An exposed β-strand edge poses a particular problem for a binder. Its backbone offers hydrogen bonds to almost any partner strand, so selectivity must come from side chains that suit the surrounding mix of nonpolar and charged groups. Here the edge lies beside a helix in an energy transducer TonB family protein from Acidithiobacillaceae. All structures and effects on binding described here are computed, with none measured.

The target: MEEQMDQVARAATASPPLPKFENPKGPVADFYIAGWIQKLERIGDLNYPGEMVGQLKVKVVLNPQGNLQRIIMEQSSGNKALDAAAEQIIRLSFPYMPFSKQLAKQTRKIEIPLNMHFLGVRHVSAWH

The starting design, a 70-residue minibinder: DSEREVREIIRVTRFESDGKIYTHVVERITRIRRRGGIERITIIEAHTYYDENGEVVDYPVPVEMYWRRL

Predicted structure:
Amino acid sequence: MEEQMDQVARAATASPPLPKFENPKGPVADFYIAGWIQKLERIGDLNYPGEMVGQLKVKVVLNPQGNLQRIIMEQSSGNKALDAAAEQIIRLSFPYMPFSKQLAKQTRKIEIPLNMHFLGVRHVSAWH
Amino acid sequence: DSEREVREIIRVTRFESDGKIYTHVVERITRIRRRGGIERITIIEAHTYYDENGEVVDYPVPVEMYWRRL
Repeated sequence: MEEQMDQVARAATASPPLPKFENPKGPVADFYIAGWIQKLERIGDLNYPGEMVGQLKVKVVLNPQGNLQRIIMEQSSGNKALDAAAEQIIRLSFPYMPFSKQLAKQTRKIEIPLNMHFLGVRHVSAWH
Repeated sequence: DSEREVREIIRVTRFESDGKIYTHVVERITRIRRRGGIERITIIEAHTYYDENGEVVDYPVPVEMYWRRL
């Protein structure tokens, strides 16, 4: 037990930078991601959070079953209510379709770094 | 004829991804070019990501999503 923890500590302080995860390149992953983004766009349109404005940065992790594995808040909007609403919009987009067989051969997850911008109420001068 | 450039850091954000700390710097770059009595102003935003050692990294380009309430 202690020897393994010592090994982890040494690796964390002395090892070269670990390779970061990247989604597979190519049309299989691109198509899968684009479909989810299109769904998420519709969900956000239908569930716009009041009149709040702001932006936040998240990373969304999907598993091969098309389920949400994790939402990682990378940069808060500074408004907890907006952050929570944005996460709910993401959660409402799941379940999504499972990975195709070809995609599942390439990866065991899809990570989508996402900048979410809430622009507020649209001004329509002719309407009022 | 003249040309000048103003670079302005408008946002600096620290965030954690996969156990590593990154810094996201957004700069507004204003180029002001005057030629033949005509002044042209170009404004762009430059996005740079740095690792915890301060080195520029190839961070995956985020999906930009915009919502507006109708």

The binder's fourth strand pairs with the target from Pro113 to Arg122. Every substitution is in the binder, and the starting design is the first lead.

## Candidate 1: Arg11 and Glu16

Alanine stands in place of Arg11 and glutamine in place of Glu16, first-strand residues that only graze the target's Gln55 and Glu74, respectively. The pair is predicted to be neutral for binding, and the lead is unchanged. Ala11 has no steady contact and Gln16 still brushes Glu74, suggesting that little rests on either.

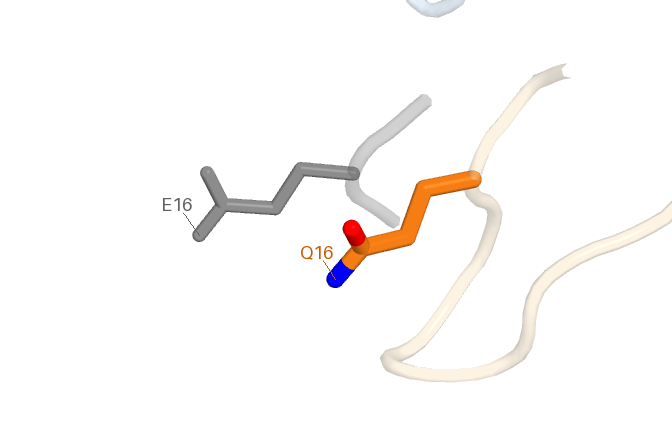
Glutamine in place of Glu16, with old side chain gray and new orange; target residues, blue in close-ups, are too distant to appear. These views use one predicted model apiece and draw its polar contacts as dashes; a bond that most other predictions lack is treated as absent in the text.

## Candidate 2: Val63 and Arg68

Alanine replaces Val63, which rests against the target's Ile37 and Leu114, and glutamine replaces Arg68, which lies along its Leu119 and Arg122. This variant is predicted to bind far worse, with no reliable pose. Both side chains shorten, probably stripping cover from the paired strands.

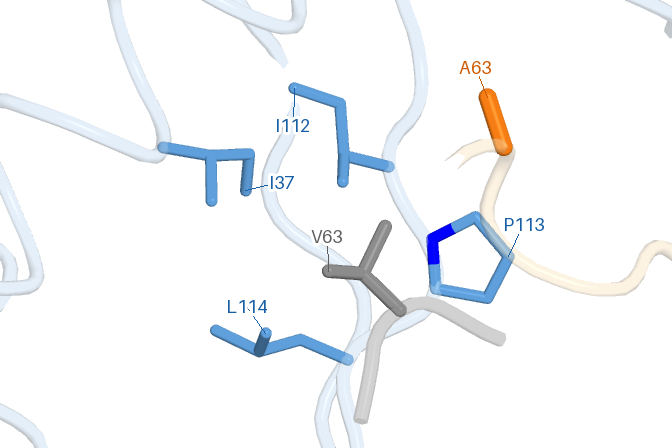
Alanine in place of Val63, overlaid on the earlier pose, with target Ile37, Ile112, Pro113 and Leu114.

## Candidate 3: Pro62 and Met65

Glutamine takes the place of Pro62, which touches the target's Pro113 and Asn115, and isoleucine that of Met65, which reaches its Ile37, Leu40, Glu41 and Leu114. Expected binding improves, and this becomes the current lead.

Gln62 keeps Pro113, while Ile65 keeps Leu40, Leu114 and its backbone bonds. The pose shifts: first-strand contacts are lost, but binder Arg31 and Arg40 engage the target's Glu41, and binder Ile38 meets its Tyr48. Both new residues suit a strand, which may help, though neither is tested alone.

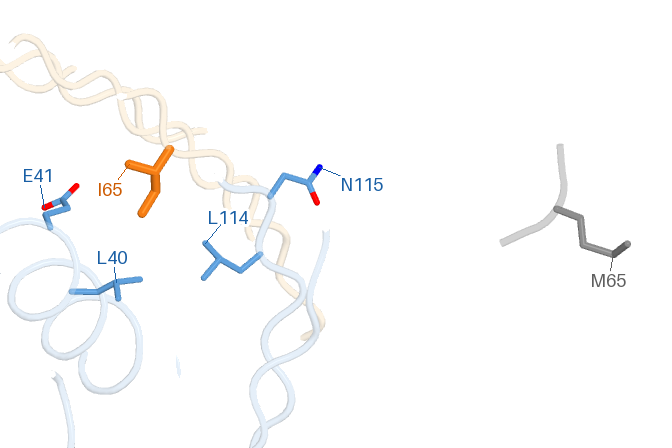
Isoleucine in place of Met65, the old binder overlaid on the new pose, with target Leu40, Glu41, Leu114 and Asn115.

## Candidate 4: Val61, Glu64 and Ile65

This candidate has glutamine in place of Val61, asparagine in place of Glu64 and methionine in place of Ile65. The originals respectively skim the target's Ile33, Ile112 and Pro113, hydrogen-bond to Asn115 and His117, and contact Leu40 and Leu114. Predicted binding goes down.

Asn64 preserves the hydrogen bonds, and Met65 reaches the target's Ile37, Leu40 and Glu41. However, the pose shifts and binder Val63 loses its backbone bond to target Pro113, so the pairing may be fraying.

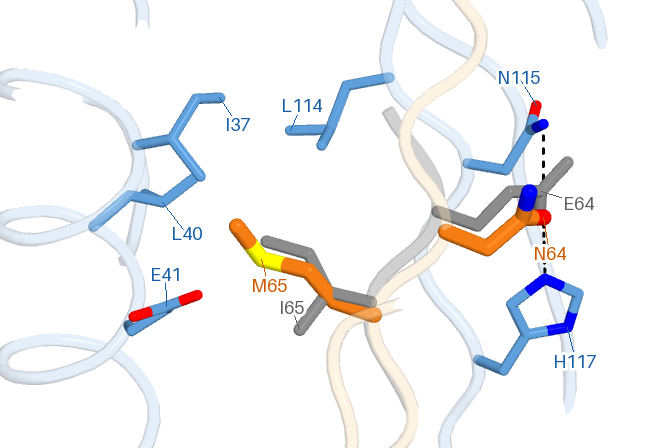
Methionine in place of Ile65 and asparagine in place of Glu64, with target Ile37, Leu40, Glu41, Leu114, Asn115 and His117.

## Candidate 5: Thr42 and Val56

Histidine replaces Thr42, which hydrogen-bonds to the target's Glu41, and alanine replaces Val56, which touches its Gly26. The pair is strongly unfavorable for predicted binding, leaving the pose uncertain. An imidazole may be too bulky where a small hydroxyl fits.

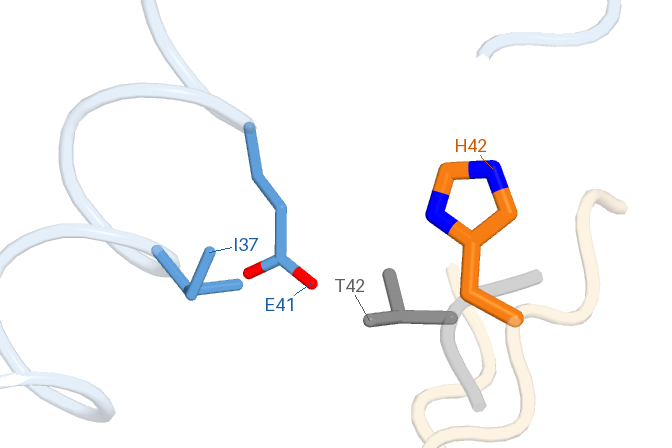
Histidine in place of Thr42, overlaid on the earlier pose, with target Ile37 and Glu41.

## Candidate 6: Val56 and Glu64

Alanine again replaces Val56, beside the target's Gly26, now with lysine in place of Glu64, the partner of its Asn115 and His117. The variant is modelled as binding worse.

In a shifted pose, Ala56 loses contact and Lys64 touches Asn115 without either hydrogen bond, plausibly because an ammonium group cannot accept one. This milder loss also casts suspicion on His42 in the preceding candidate.

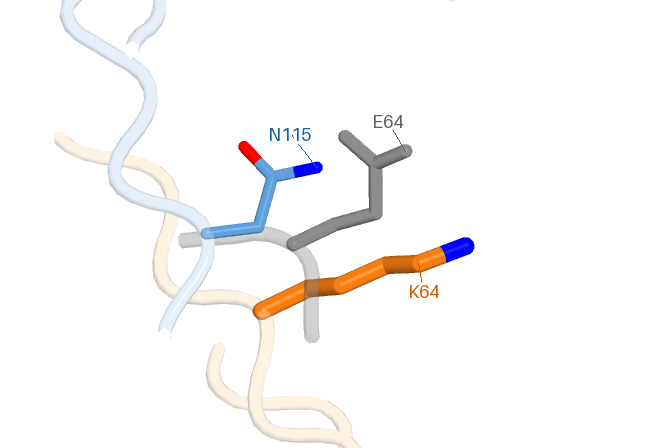
Lysine in place of Glu64, the old binder overlaid on the new pose, with target Asn115.

## Candidate 7: Ile38 and Trp67

Arginine replaces Ile38, which contacts the target's Tyr48, and glutamate replaces Trp67, which lies among its Gly44, Asp45, Tyr48, Met116 and Phe118 and hydrogen-bonds to Asp45. Expected binding is greatly diminished, and no dependable pose emerges. Both put charge on largely nonpolar surface, and Asp45 would probably repel the glutamate.

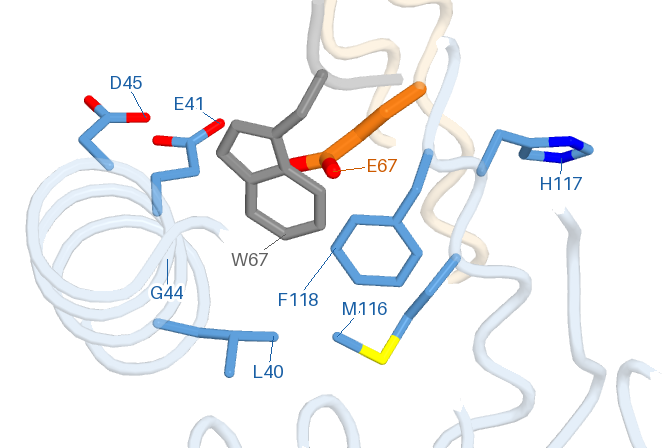
Glutamate in place of Trp67, overlaid on the earlier pose, with target Leu40, Glu41, Gly44, Asp45, Met116, His117 and Phe118.

## Candidate 8: Val61, Tyr66 and Leu70

Alanine replaces Val61, in light contact near the target's Ile33. Arginines replace Tyr66, which covers its His117 and Leu119, and Leu70, which touches its Arg122. Predicted binding falls sharply, with no trustworthy pose. Losing the ring and adding positive charge near Arg122 could both contribute.

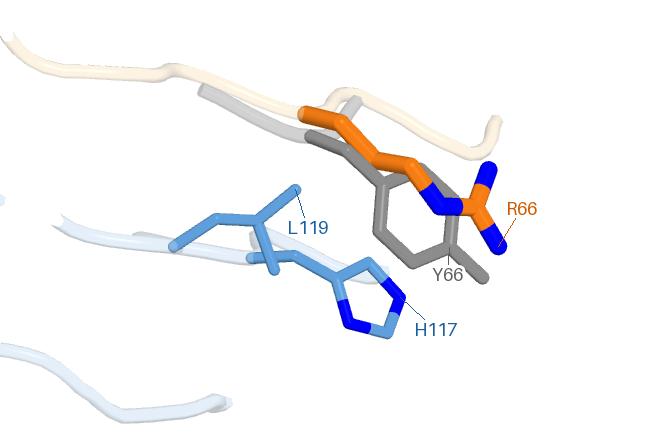
Arginine in place of Tyr66, with target His117 and Leu119.

## Candidate 9: Arg11, Gln62 and Trp67

Lysine replaces Arg11, which has no steady contact, and glutamate replaces Gln62, beside the target's Pro113. Phenylalanine replaces Trp67 in the pocket between target helix and strand. The combination is computed to be highly unfavorable, and the pose is unresolved. Phenylalanine is smaller than tryptophan and cannot donate a hydrogen bond to the target's Asp45, a possible cause.

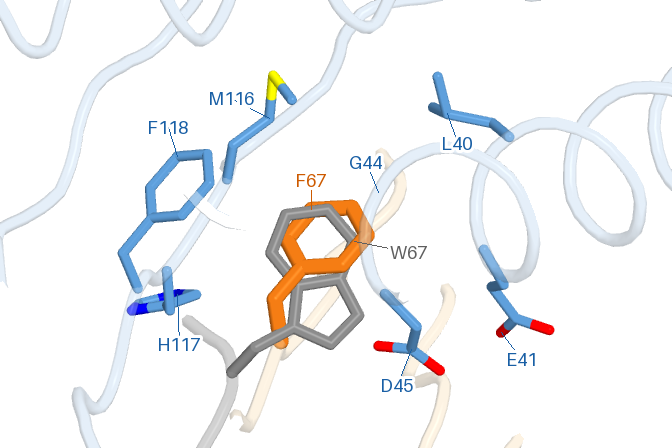
Phenylalanine in place of Trp67, with target Leu40, Glu41, Gly44, Asp45, Met116, His117 and Phe118.

## Candidate 10: Ile41 and Tyr59

Leucine stands in place of Ile41, which lacks a steady partner, and phenylalanine in place of Tyr59, which touches the target's Ala29. The variant is predicted to bind better and becomes the current lead.

Leu41 likewise has no steady contact. As the pose shifts, Phe59 meets the target's Ile33, and binder Ile38 and Arg69 gain contacts with its Asp45 and Gly50 backbone, respectively. A ring without a hydroxyl may suit this nonpolar patch, but the two effects cannot be separated.

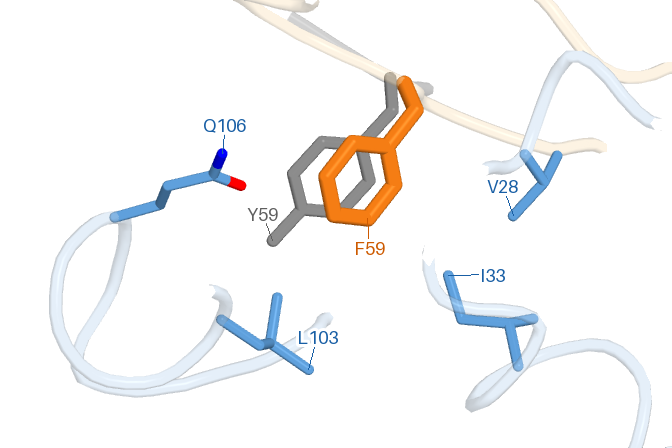
Phenylalanine in place of Tyr59, the old binder overlaid on the new pose, with target Val28, Ile33, Leu103 and Gln106.

## Candidate 11: Glu27, Val56 and Trp67

Tyrosine replaces Glu27, which has no steady contact, isoleucine replaces Val56, which grazes the target's Pro27 and Gln106, and phenylalanine replaces the pocket-filling Trp67. Expected binding is much reduced, without a credible pose. Since the other positions are peripheral, losing the indole seems the likeliest cause.

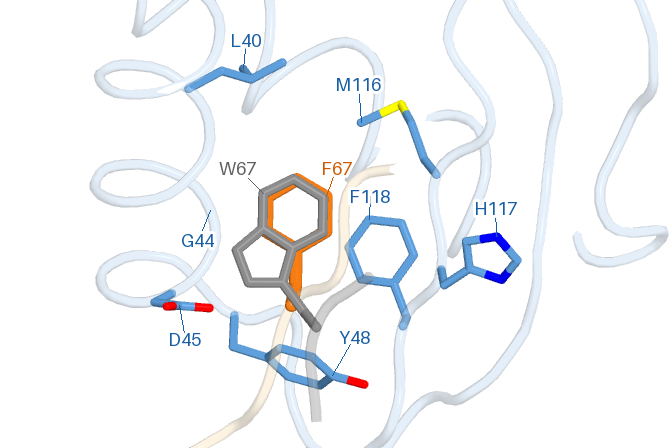
Phenylalanine in place of Trp67, with target Leu40, Gly44, Asp45, Tyr48, Met116, His117 and Phe118.

## Candidate 12: Ala46 and Trp67

Phenylalanines replace both Ala46, which just reaches the target's Val28, and Trp67, the hydrogen-bond donor to its Asp45. Predicted binding drops steeply and the pose is indeterminate. Crowding at binder position 46 is conceivable, but Phe67 is the feature shared with earlier losses.

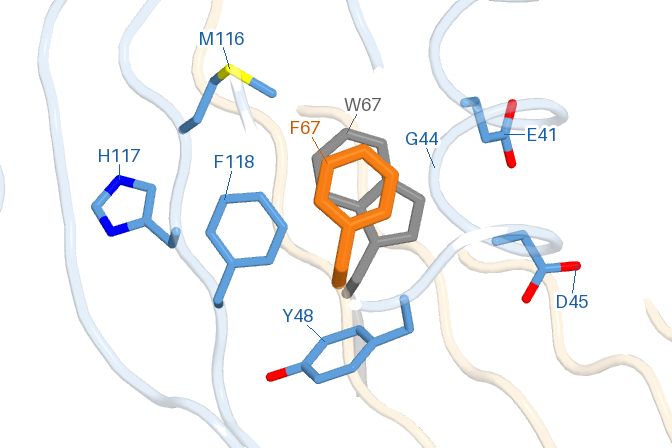
Phenylalanine in place of Trp67, with target Glu41, Gly44, Asp45, Tyr48, Met116, His117 and Phe118.

## Candidate 13: Thr48 and Trp67

Valine replaces Thr48, which brushes the target's Pro27, and phenylalanine replaces Trp67, seated against its Met116 and Phe118. The pair is very unfavorable for modelled binding, again giving no reliable pose. Valine nearly matches threonine in shape, which points further toward the missing tryptophan.

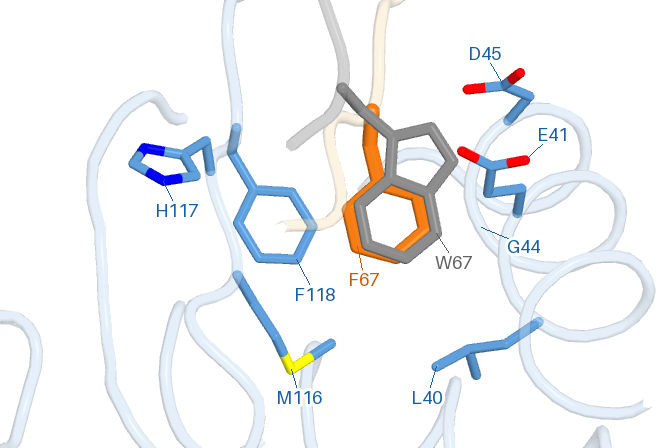
Phenylalanine in place of Trp67, with target Leu40, Glu41, Gly44, Asp45, Met116, His117 and Phe118.

## Candidate 14: Arg14, Arg31 and Arg69

Tryptophan replaces Arg14, which has no steady partner, and leucine replaces Arg31, salt-bridged to the target's Glu41. Tyrosine replaces Arg69, which contacts its Tyr48 and Val121 and bonds to the Gly50 backbone. The variant is predicted to bind far worse, with an uncertain pose. Removing so much positive charge probably suits the acidic target helix poorly.

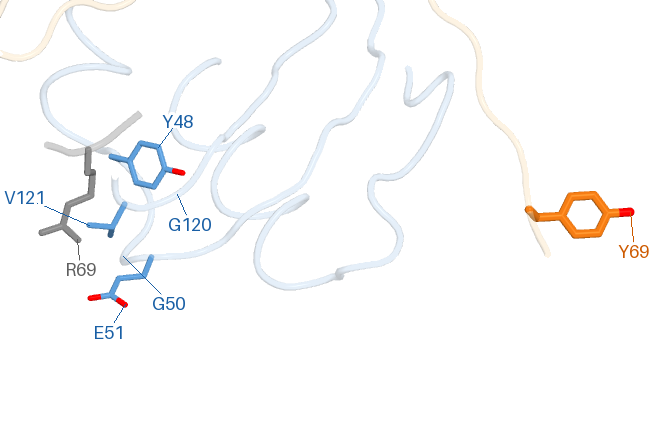
Tyrosine in place of Arg69, overlaid on the earlier pose, with target Tyr48, Gly50, Glu51, Gly120 and Val121.

## Candidate 15: Gly36, Ala46 and Thr48

Asparagine replaces Gly36, a loop residue without steady contact. Phenylalanine replaces Ala46 and valine replaces Thr48, which skim the target's Val28 and Pro27, respectively. Expected binding improves, making this the current lead.

Asn36 stays free, while Phe46 lies against the target's Asp30, Ile33 and Ala34, and Val48 against Pro27. Binder Thr23 and Tyr50 also gain the target's Phe21 and Lys25 backbone, respectively. Broader nonpolar burial probably explains the gain. Phe46 and Val48 are evidently tolerated, which further implicates Phe67 in candidates 12 and 13.

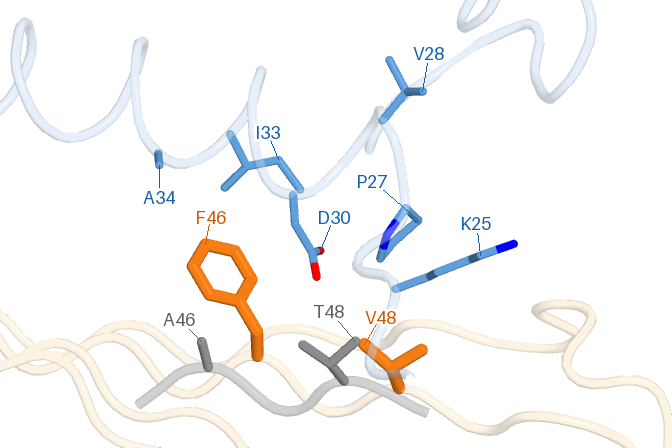
Phenylalanine in place of Ala46 and valine in place of Thr48, with target Lys25, Pro27, Val28, Asp30, Ile33 and Ala34.

## Candidate 16: Ile10 and Tyr66

Glutamine replaces Ile10, which grazes the target's Leu18, and asparagine replaces Tyr66, which rests on its His117. Predicted binding goes down markedly.

Gln10 loses contact, yet Asn66 touches the target's His117 and Leu119, so local contacts explain little. The shifted pose may matter more: the binder loses contacts with target Phe21 and Ile33, and its Arg33 and Asp58 approach like charges on target Arg42 and Glu22.

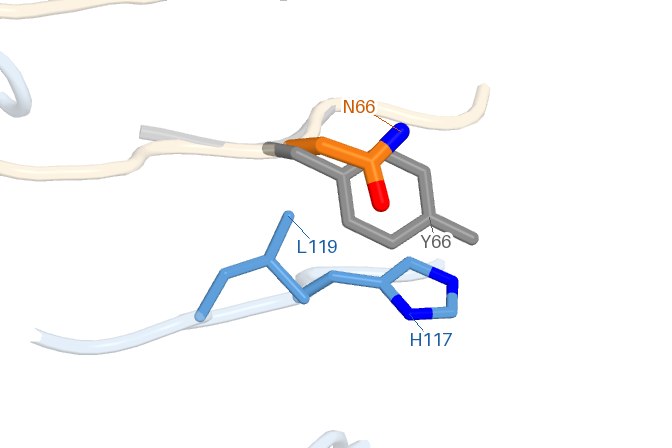
Asparagine in place of Tyr66, the old binder overlaid on the new pose, with target His117 and Leu119.

## Candidate 17: Leu41, Phe46 and Ile65

Isoleucine replaces Leu41, now against the target's Met5 and Val8. Valine replaces Phe46, which covers its Asp30, Ile33 and Ala34, and methionine replaces Ile65, beside its Leu114. The set is unfavorable for predicted binding.

Ile41 adds the target's Ala9 and Met65 adds Leu40 and Glu41, but Val46 only brushes Asp30. The lost aromatic cover may outweigh those additions, although restoring Met65 also accompanied the decline in candidate 4.

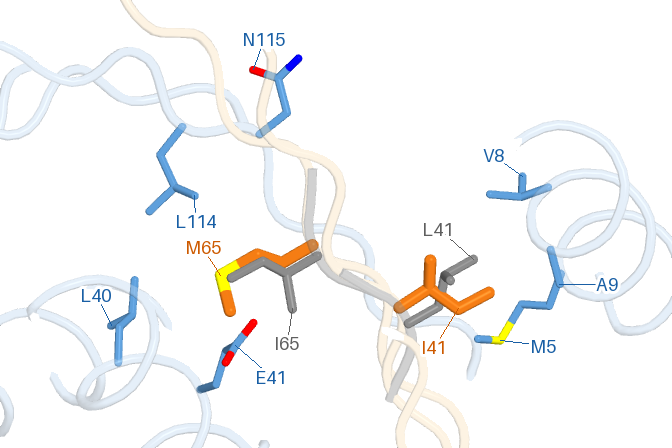
Methionine in place of Ile65 and isoleucine in place of Leu41, with target Met5, Val8, Ala9, Leu40, Glu41, Leu114 and Asn115.

## Candidate 18: Ile10, Phe59 and Trp67

Valine replaces Ile10, at the edge of the target's Leu18. Glutamates replace Phe59, which contacts its Pro27 and Ala29, and Trp67, in the pocket by its Asp45. The variant is modelled as binding far worse, with no dependable pose. Carboxylates are probably costly to bury at either aromatic site.

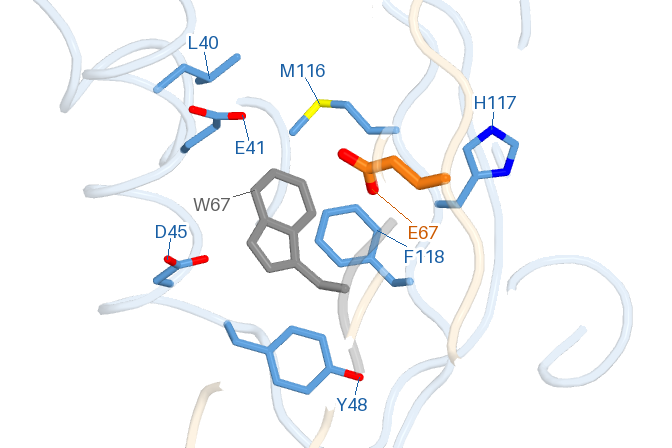
Glutamate in place of Trp67, overlaid on the earlier pose, with target Leu40, Glu41, Asp45, Tyr48, Met116, His117 and Phe118.

## What the target asks of a binder

Candidate 15 is the best design, with a confidently modelled interface and far better predicted binding than the start. It carries Asn36, Leu41, Phe46, Val48, Phe59, Gln62 and Ile65.

Its sequence: DSEREVREIIRVTRFESDGKIYTHVVERITRIRRRNGIERLTIIEFHVYYDENGEVVDFPVQVEIYWRRL

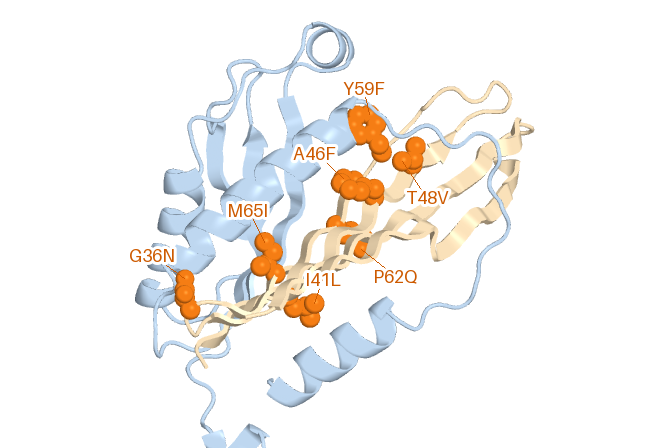
The final complex, target pale blue and binder pale orange, with side chains that differ from the start as orange spheres.

The predictions favor a binder strand paired with the target from Pro113 to Arg122, with branched nonpolar side chains at binder positions 63 and 65 over the target's Leu114. Tryptophan at 67 has the strongest support: it fills the pocket by the target's Met116 and Phe118 and bonds to Asp45, and every replacement fares far worse, though none is tested alone. Beside it, the predictions favor a hydrogen-bond acceptor at 64 for the target's Asn115 and His117, and tyrosine at 66.

Beyond the strand, they favor phenylalanines at binder positions 46 and 59 and valine at 48, covering the target from Pro27 to Ala34. Binder Arg31, Arg33, Arg40 and the small, polar Thr42 complement the target's Glu41 and Asp45, while binder Arg69 lies against its Tyr48. The changes to avoid, on these predictions, are shrinking the nonpolar anchors, putting charge in their place and removing the arginines that face the acidic helix.